Scientist: How does a small helical protein hold a surface where greasy side chains lie among loops with exposed backbone? It has to cover the first while offering hydrogen bonds to the second. Here the target is a GNAT family acetyltransferase from Pseudomonadota, and its partner is a 63-residue minibinder.

The target sequence is MLGLPAIRLATPADAQAIAALSRDAIERGLHWRYTPARILAAIRSRTTNVAVAHGTGALHAFAIMDYGDTTAHLVLLGVQTTQRRRGLGARLLTWLEDAARIAGIERVDVECRADNPGAIAFYRRCGYRVQGVFPHYYEGRIDAVRLAKTLLQDAPDRDQM

The starting binder is MTKEEFVELIEQAKQALAASDPKSPSGKRNRRAIRRKVEDLWAKEFGGEDQDMLQALLLDLLA

Folding the sequences together gives this model.
């Protein structure tokens, strides 16, 4: 427990490190879409949360979640290669899901590369279910698997009973 | 959970709520449910401590 990376909302100062991690860990083999400018815009967006997990002066993981009326979309989730298998991805995802659940979000959607069975397995362990495959989703050439998780509500609203 | 972490959780929830219409019938029902969820979580984590802080956070979240 001691020494676990702290999770917080990102600030503009995090944008460069997040963009680099996305390029190196998520967008490998694709054009770099999540540049520092795009990350900064997400950090400043009123309908987006960008979360980071930092260890001693270094970014270990990040996630970006966009919100709609009753659904959210997990745009990116990235973990430094050297920090994998420490539960950081699941911790970030739970952190964002908890807030989404409080705010009345009913479902979280995510896409990942069909050629990445590790990511698919990760989301399934986190309670996500495969919804389908979107052919040629990434750059018109790499298929995506779409997964979704229904966020369970607490006990029925006592005011309705 | 620390109270600082709770404040961060509320800040996240504000972003998620910014995407919905608080004046619609579903938005009004959602705000009552959110208040209850936040109150229940606070009670679980902190009991009856700092109720003035909890009320300030709820006002900020649901304004």
């Amino acid at each position: 427990m001691l020494g676990l990376p702290a999770i917080r909302l990102a600030t503009p100062a995090d944008a460069q490190a997040i963009a680099a991690l996305s390029r190196d860990a998520i967008e490998r083999g694709l054009h770099w879409r999540y540049t520092p400018a795009r990350i900064l815009a997400a950090i400043r967006s009123r309908t987006t949360n960008v979360a980071v997990a930092h260890g001693t002066g270094a970014l270990h993981a990040f996630a970006i979640m966009d919100y709609g009326d009753t659904t959210a979309h997990l745009v990116l989730l990235g973990v430094q290669t050297t920090q994998r298998r420490r539960g950081l991805g699941a911790r970030l995802l739970t952190w964002l899901e908890d807030a989404a659940r409080i705010a009345g979000i009913e479902r979280v959607d995510v896409e990942c590369r069909a050629d990445n069975p590790g990511a698919i397995a990760f989301y399934r362990r986190c309670g996500y279910r495969v919804q389908g495959v979107f052919p040629h989703y990434y750059e018109g050439r790499i298929d995506a698997v779409r997964l979704a998780k229904t966020l369970l509500q607490d006990a029925p609203d006592r005011d309705q009973m | 959970m620390t109270k600082e972490e709770f404040v961060e959780l509320i800040e996240q929830a504000k972003q998620a709520l910014a995407a919905s219409d608080p004046k619609s019938p579903s938005g009004k029902r959602n705000r009552r449910a959110i208040r209850r969820k936040v109150e229940d979580l606070w009670a679980k984590e902190f009991g009856g401590e700092d109720q003035d802080m909890l009320q300030a956070l709820l006002l900020d979240l649901l304004a």

Colleague: All structures and outcomes here are computed, not measured. The binder's first helix runs past target Leu9, Asn49, Tyr67 and Trp95, while its second meets the target around Ile102. Each candidate is compared with the template, the best design so far.

Scientist: Does Ala13Phe with Ser20His improve or worsen binding?

Colleague: It worsens predicted binding greatly. Binder Ala13, in the first helix, grazes target Ala99, Ile102 and Ala103, and loop residue Ser20 grazes target Asp69. The mutant has no reliable placement, so crowding by the rings is only a guess.

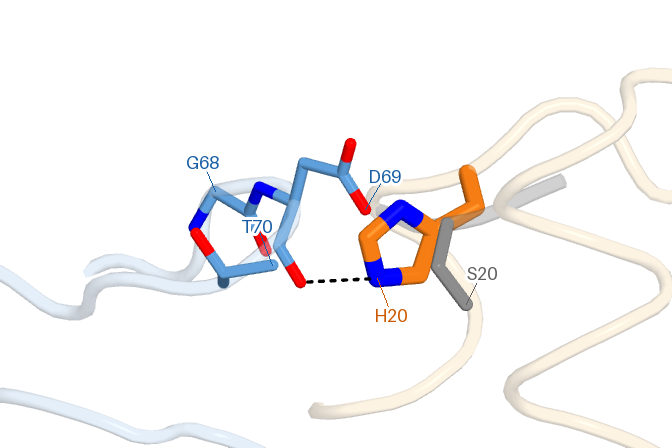
Ser20His beside target Gly68, Asp69 and Thr70, with the old side chain gray, the new one orange and the target's residues blue. Here and below, any dashes link polar atoms that lie close in one sampled model; the text goes by what most predictions agree on, which may be fewer bonds.

Scientist: Would Arg36Lys, in the second helix, tighten or loosen the grip?

Colleague: Tighten it, by prediction, so this becomes the template. The salt bridge to target Asp159 disappears, and lysine finds no lasting partner. However, the binder shifts, and its Glu5 gains contacts with target Ile7 and a salt bridge to Arg91, suggesting an indirect benefit.

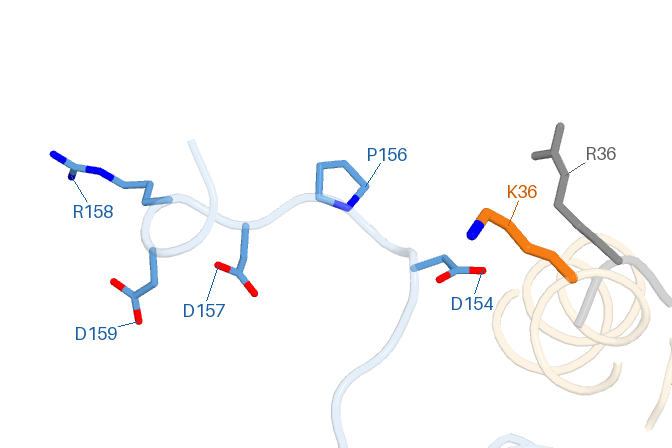
Arg36Lys with target Asp157, Arg158 and Asp159.

Scientist: Does Glu11Tyr with Asn30Ser favour or disfavour binding?

Colleague: It disfavours modelled binding. Binder Tyr11 rests against target Leu9, which glutamate only brushes, but Ser30 loses asparagine's hydrogen bonds to the backbone of target Ile102, Ala103 and Gly104. Serine may be too short to reach.

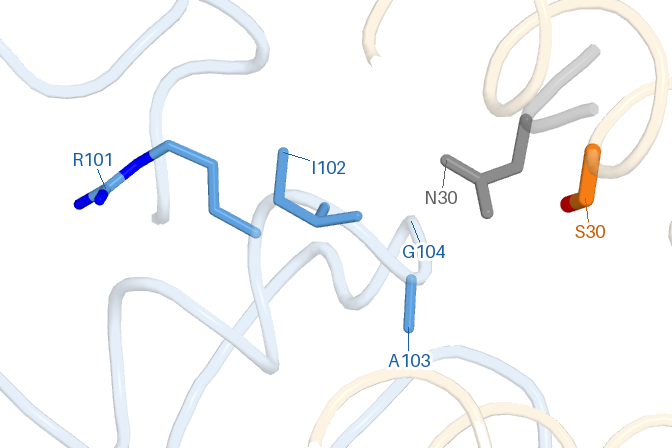
Asn30Ser with target Ile102, Ala103 and Gly104.

Scientist: Is Ala16Arg with Lys36Arg a gain, a loss or neutral?

Colleague: A large predicted loss, with no dependable pose. Binder Ala16 sits against target Tyr67, where a long, charged side chain may fit badly. The starting binder docks with Arg36, which makes position 16 the likelier culprit.

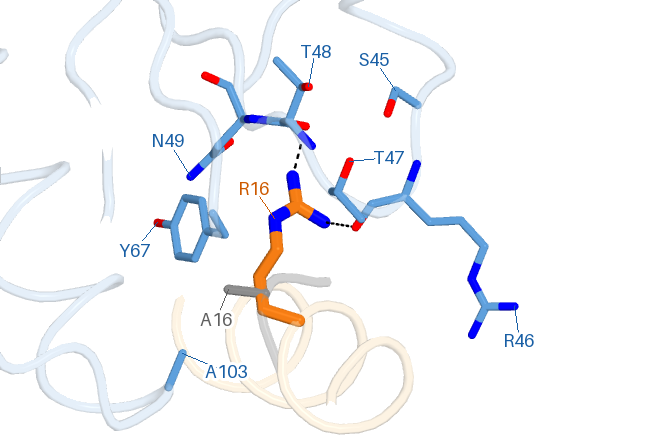
Ala16Arg with target Asn49, Tyr67 and Ala103.

Scientist: Can you tell me whether Glu8Gln with Asn30Gln improves or worsens binding?

Colleague: It worsens it in the model. Binder Gln8 keeps glutamate's contacts with target Arg8, Leu9 and Trp95, while Gln30 bonds only to the target's Ala103 backbone. Binder Glu5 loses its contacts as Gln15 gains others, so the cause is unclear.

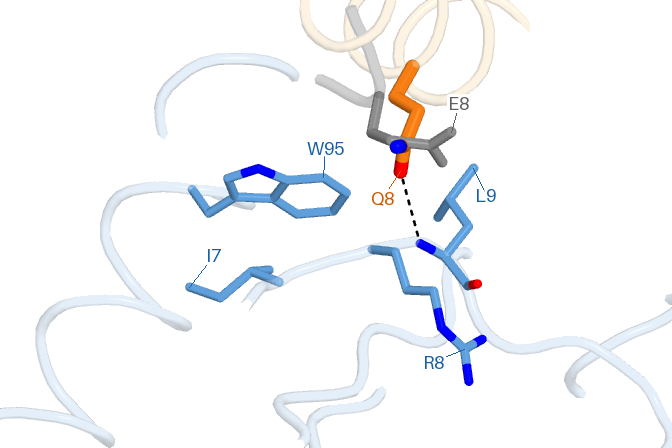
Glu8Gln with target Arg8, Leu9 and Trp95.

Scientist: Would Ala16Ile tighten or loosen the grip?

Colleague: It is predicted to tighten it, and joins the template. Isoleucine keeps the contact with target Tyr67 and also reaches Ala103. Its branched hydrocarbon probably fills space that alanine leaves empty, although some neighbouring packing is lost.

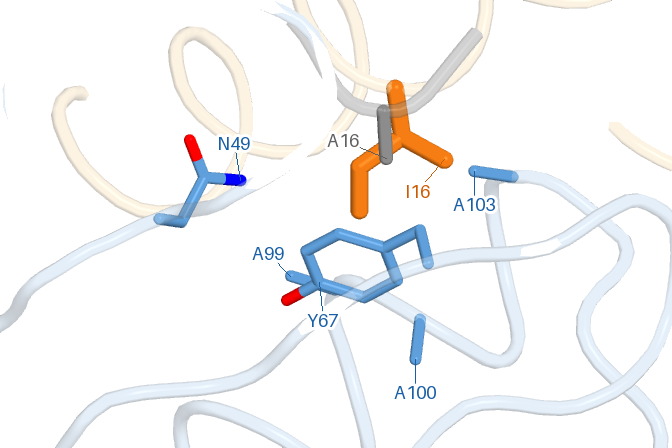
Ala16Ile with target Tyr67, Ala99 and Ala103.

Scientist: Comment on whether Glu8Gln with Lys37Arg favours binding.

Colleague: It favours computed binding, and both mutations carry forward. Binder position 8 keeps its partners. In the second helix, Arg37 retains lysine's hydrogen bond to the target's Arg101 backbone, adds one to Ile102's backbone and touches Leu152, but loses Gln153. Its broad guanidinium donor may help, though neither mutation is tested alone.

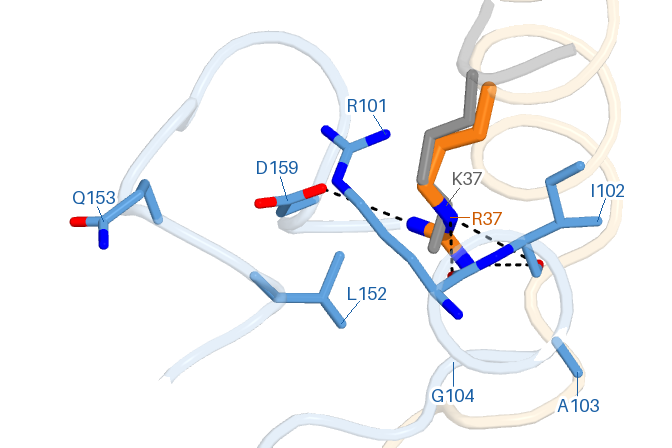
Lys37Arg with target Arg101, Ile102, Leu152 and Gln153.

Scientist: Label Ala13Leu with Gln15Lys as gain, loss or neutral.

Colleague: A predicted gain, and the new template. Binder Leu13 nestles against target Ala99, Ile102 and Ala103, which alanine hardly reaches. Lys15 trades glutamine's hydrogen bond with target Asn49 for bonds to the backbone of Ile43, Ser45 and Thr48, whose carbonyls suit an ammonium group. Either could help, and the pose also shifts, releasing binder Glu5.

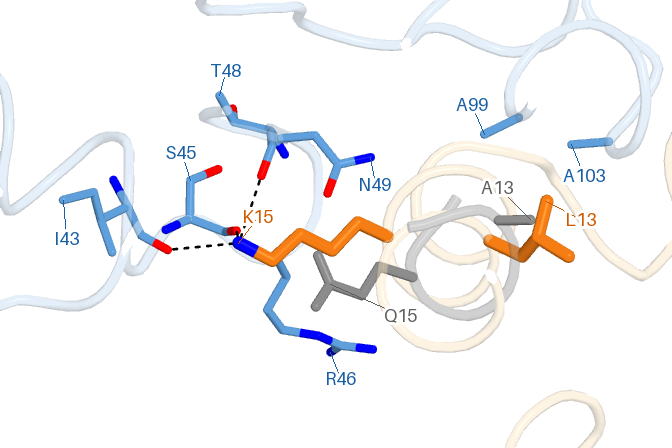
Gln15Lys and Ala13Leu with target Ile43, Ser45, Thr48, Ala99 and Ala103.

Scientist: Does Gln12Glu with Ala19Ser improve or worsen binding?

Colleague: It is expected to worsen it. Binder Glu12 keeps glutamine's contacts with target Leu9, Asn49, Trp95 and Ala99, and Ser19 adds a bond to the target's Gly68 backbone. Those contacts don't explain the loss, but partly burying a charge may be costly.

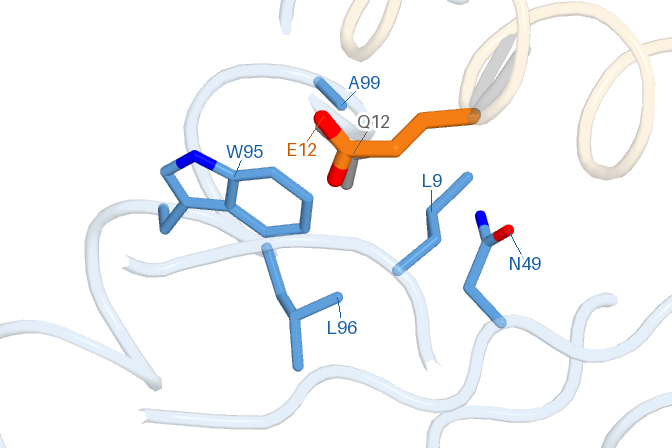
Gln12Glu with target Leu9, Asn49, Trp95 and Ala99.

Scientist: Would the binder mutations Leu9Tyr and Arg29Gln tighten or loosen the grip?

Colleague: Loosen it sharply, in the prediction. Tyrosine keeps leucine's contacts with target Ala99 and Ile102 and adds a bond to Asp98's backbone, while position 29 has no stable partner either way. The ring may fit poorly, but the contacts leave the drop unexplained.

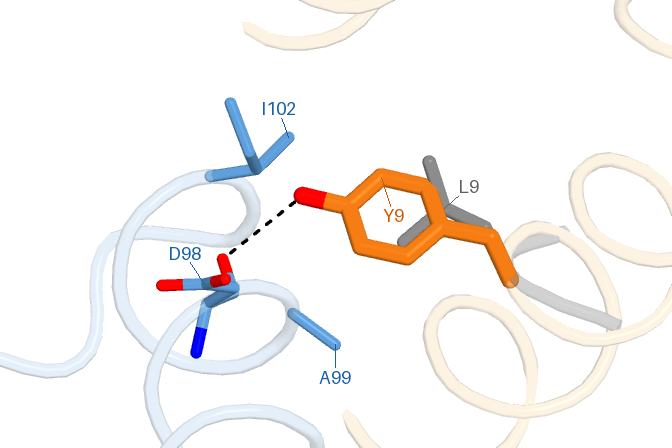
Binder Leu9Tyr with target Asp98, Ala99 and Ile102.

Scientist: Does Glu11Val with Arg37Glu favour or disfavour binding?

Colleague: It disfavours predicted binding. Binder Val11 gains packing against target Leu9, but Glu37 loses arginine's backbone bond to target Ile102 and scarcely touches it. A carboxylate cannot donate that bond, which may account for the result.

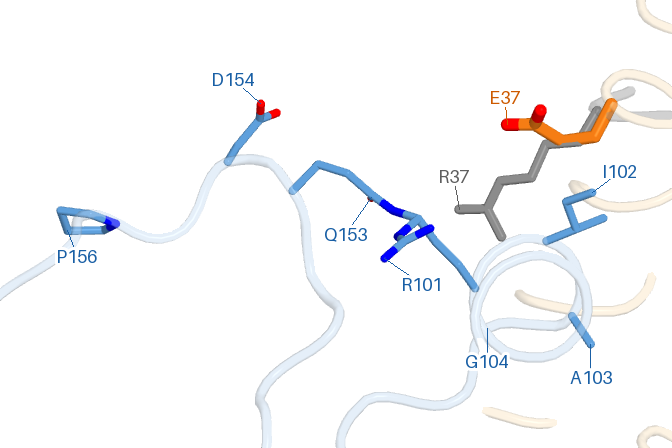
Arg37Glu with target Arg101, Ile102 and Ala103.

Scientist: Is Ala33Thr with Arg37Tyr a gain, a loss or neutral?

Colleague: A computed loss. Binder position 33 makes no lasting contact before or after. Tyr37 still leans on target Ile102 but lacks the backbone bond, again suggesting that bond matters. Binder Asp21 and Ser26 also release target Asp69.

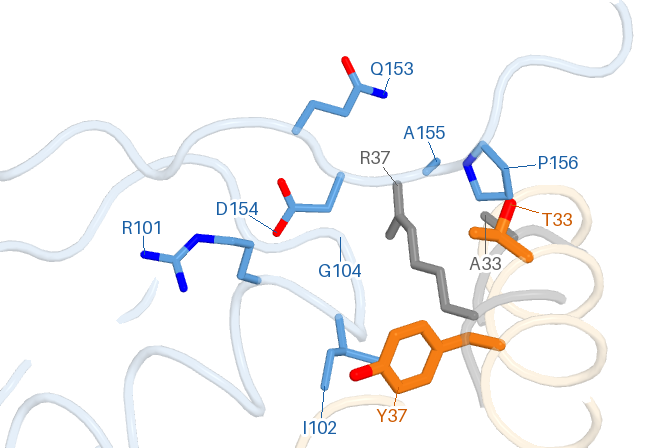
Arg37Tyr and Ala33Thr with target Arg101, Ile102 and Gly104.

Scientist: Does Leu9Phe with Leu13Thr improve or worsen binding?

Colleague: It worsens modelled binding. Binder Phe9 keeps leucine's partners, but the smaller, polar Thr13 only skims target Ala99 and Ala103 and loses Ile102. Poorer coverage of that hydrophobic patch is a plausible cause.

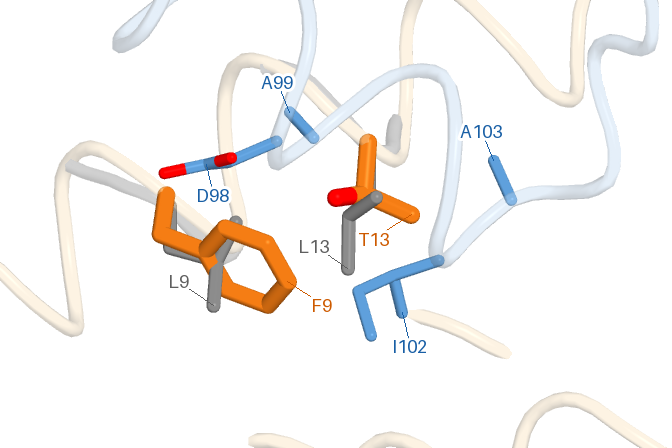
Binder Leu9Phe and Leu13Thr with target Ala99, Ile102 and Ala103.

Scientist: Would Leu9Val with Lys15Tyr tighten or loosen the grip?

Colleague: The prediction is a much looser grip. Binder Val9 loses target Ala99 and hardly reaches Ile102. Tyr15 lies along the target's Ser45 to Asn49 stretch without lysine's backbone bonds. Both losses may contribute.

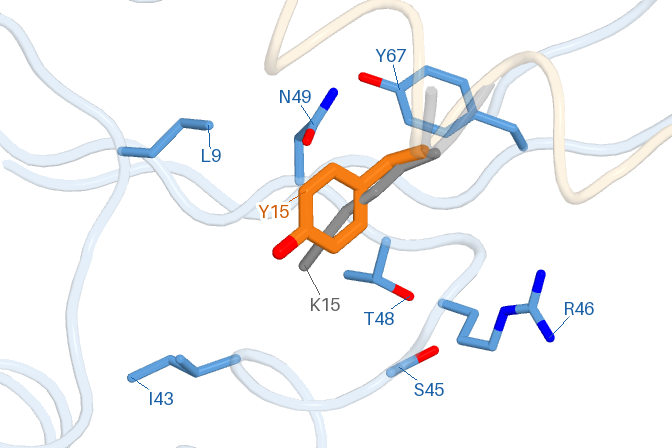
Lys15Tyr with target Ile43, Ser45, Arg46, Thr48 and Asn49.

Scientist: Does Gln8Trp with Arg32Lys favour or disfavour binding?

Colleague: Neither, by prediction, so the template stays. Binder Trp8 exchanges a backbone bond to target Leu9 for packing against Arg8, Leu9 and Trp95, perhaps an even trade. Binder position 32 has no persistent contact in either form.

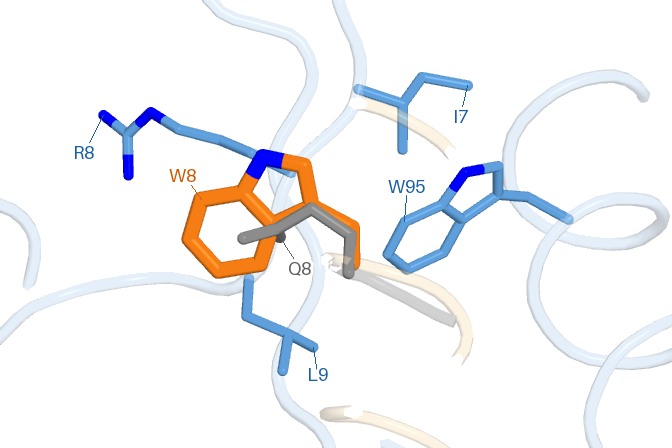
Gln8Trp with target Arg8, Leu9 and Trp95.

Scientist: How would you label Asn30Gln with Ile34Thr?

Colleague: A predicted gain, and both are kept. Binder Gln30 replaces asparagine's packing against target Gly104 with a bond to Ala103's backbone. Thr34 keeps isoleucine's contact with target Ala103 but loses Ile102. Asn30Gln also appears in an earlier losing candidate, where it costs backbone bonds; here it adds one, which may explain the difference, though the partner mutations differ too.

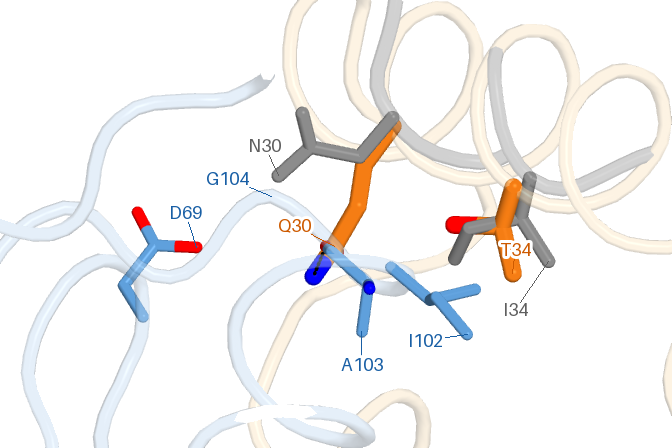
Asn30Gln and Ile34Thr with target Ile102, Ala103 and Gly104.

Scientist: Which design is best overall?

Colleague: That one, carrying Glu8Gln, Ala13Leu, Gln15Lys, Ala16Ile, Asn30Gln, Ile34Thr, Arg36Lys and Lys37Arg. Its predicted binding is far better than the starting binder's, and its interface is modelled with confidence.

Its sequence is MTKEEFVQLIEQLKKILAASDPKSPSGKRQRRATRKRVEDLWAKEFGGEDQDMLQALLLDLLA

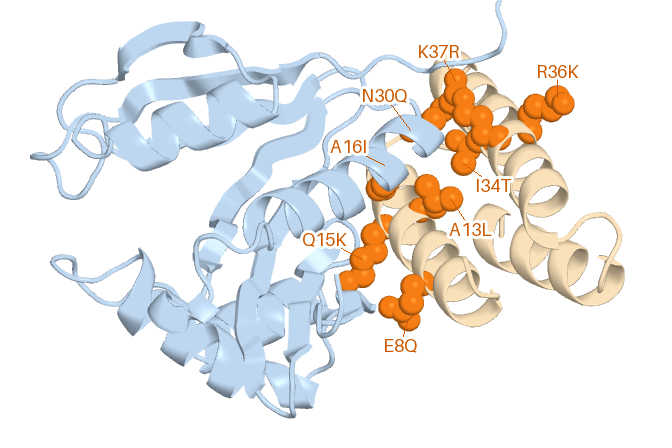
The whole final complex, with the target pale blue, the binder pale orange and side chains that differ from the start as orange spheres.

Scientist: So what does this target want from a binder?

Colleague: The predictions favour an aliphatic face on the first helix, with binder Leu9, Leu13 and Ile16 covering target Ala99, Ile102, Ala103 and Tyr67. Beside it, they favour neutral Gln12 against target Trp95 and Asn49, and small Ala19 against target Thr47 and Gly68.

Around that patch, they favour donors that reach the target's backbone: binder Lys15 to Ile43, Ser45 and Thr48, binder Arg37 to Ile102 and, depending on context, binder Gln30 to Ala103. Binder position 8 appears to accept either glutamine or tryptophan.

Most mutations come in pairs, so the warnings are tentative. The predictions disfavour aromatic or smaller replacements for the binder's leucines at 9 and 13, glutamate at 12, arginine at 16, and side chains that surrender the backbone hydrogen bonds at 15 and 37.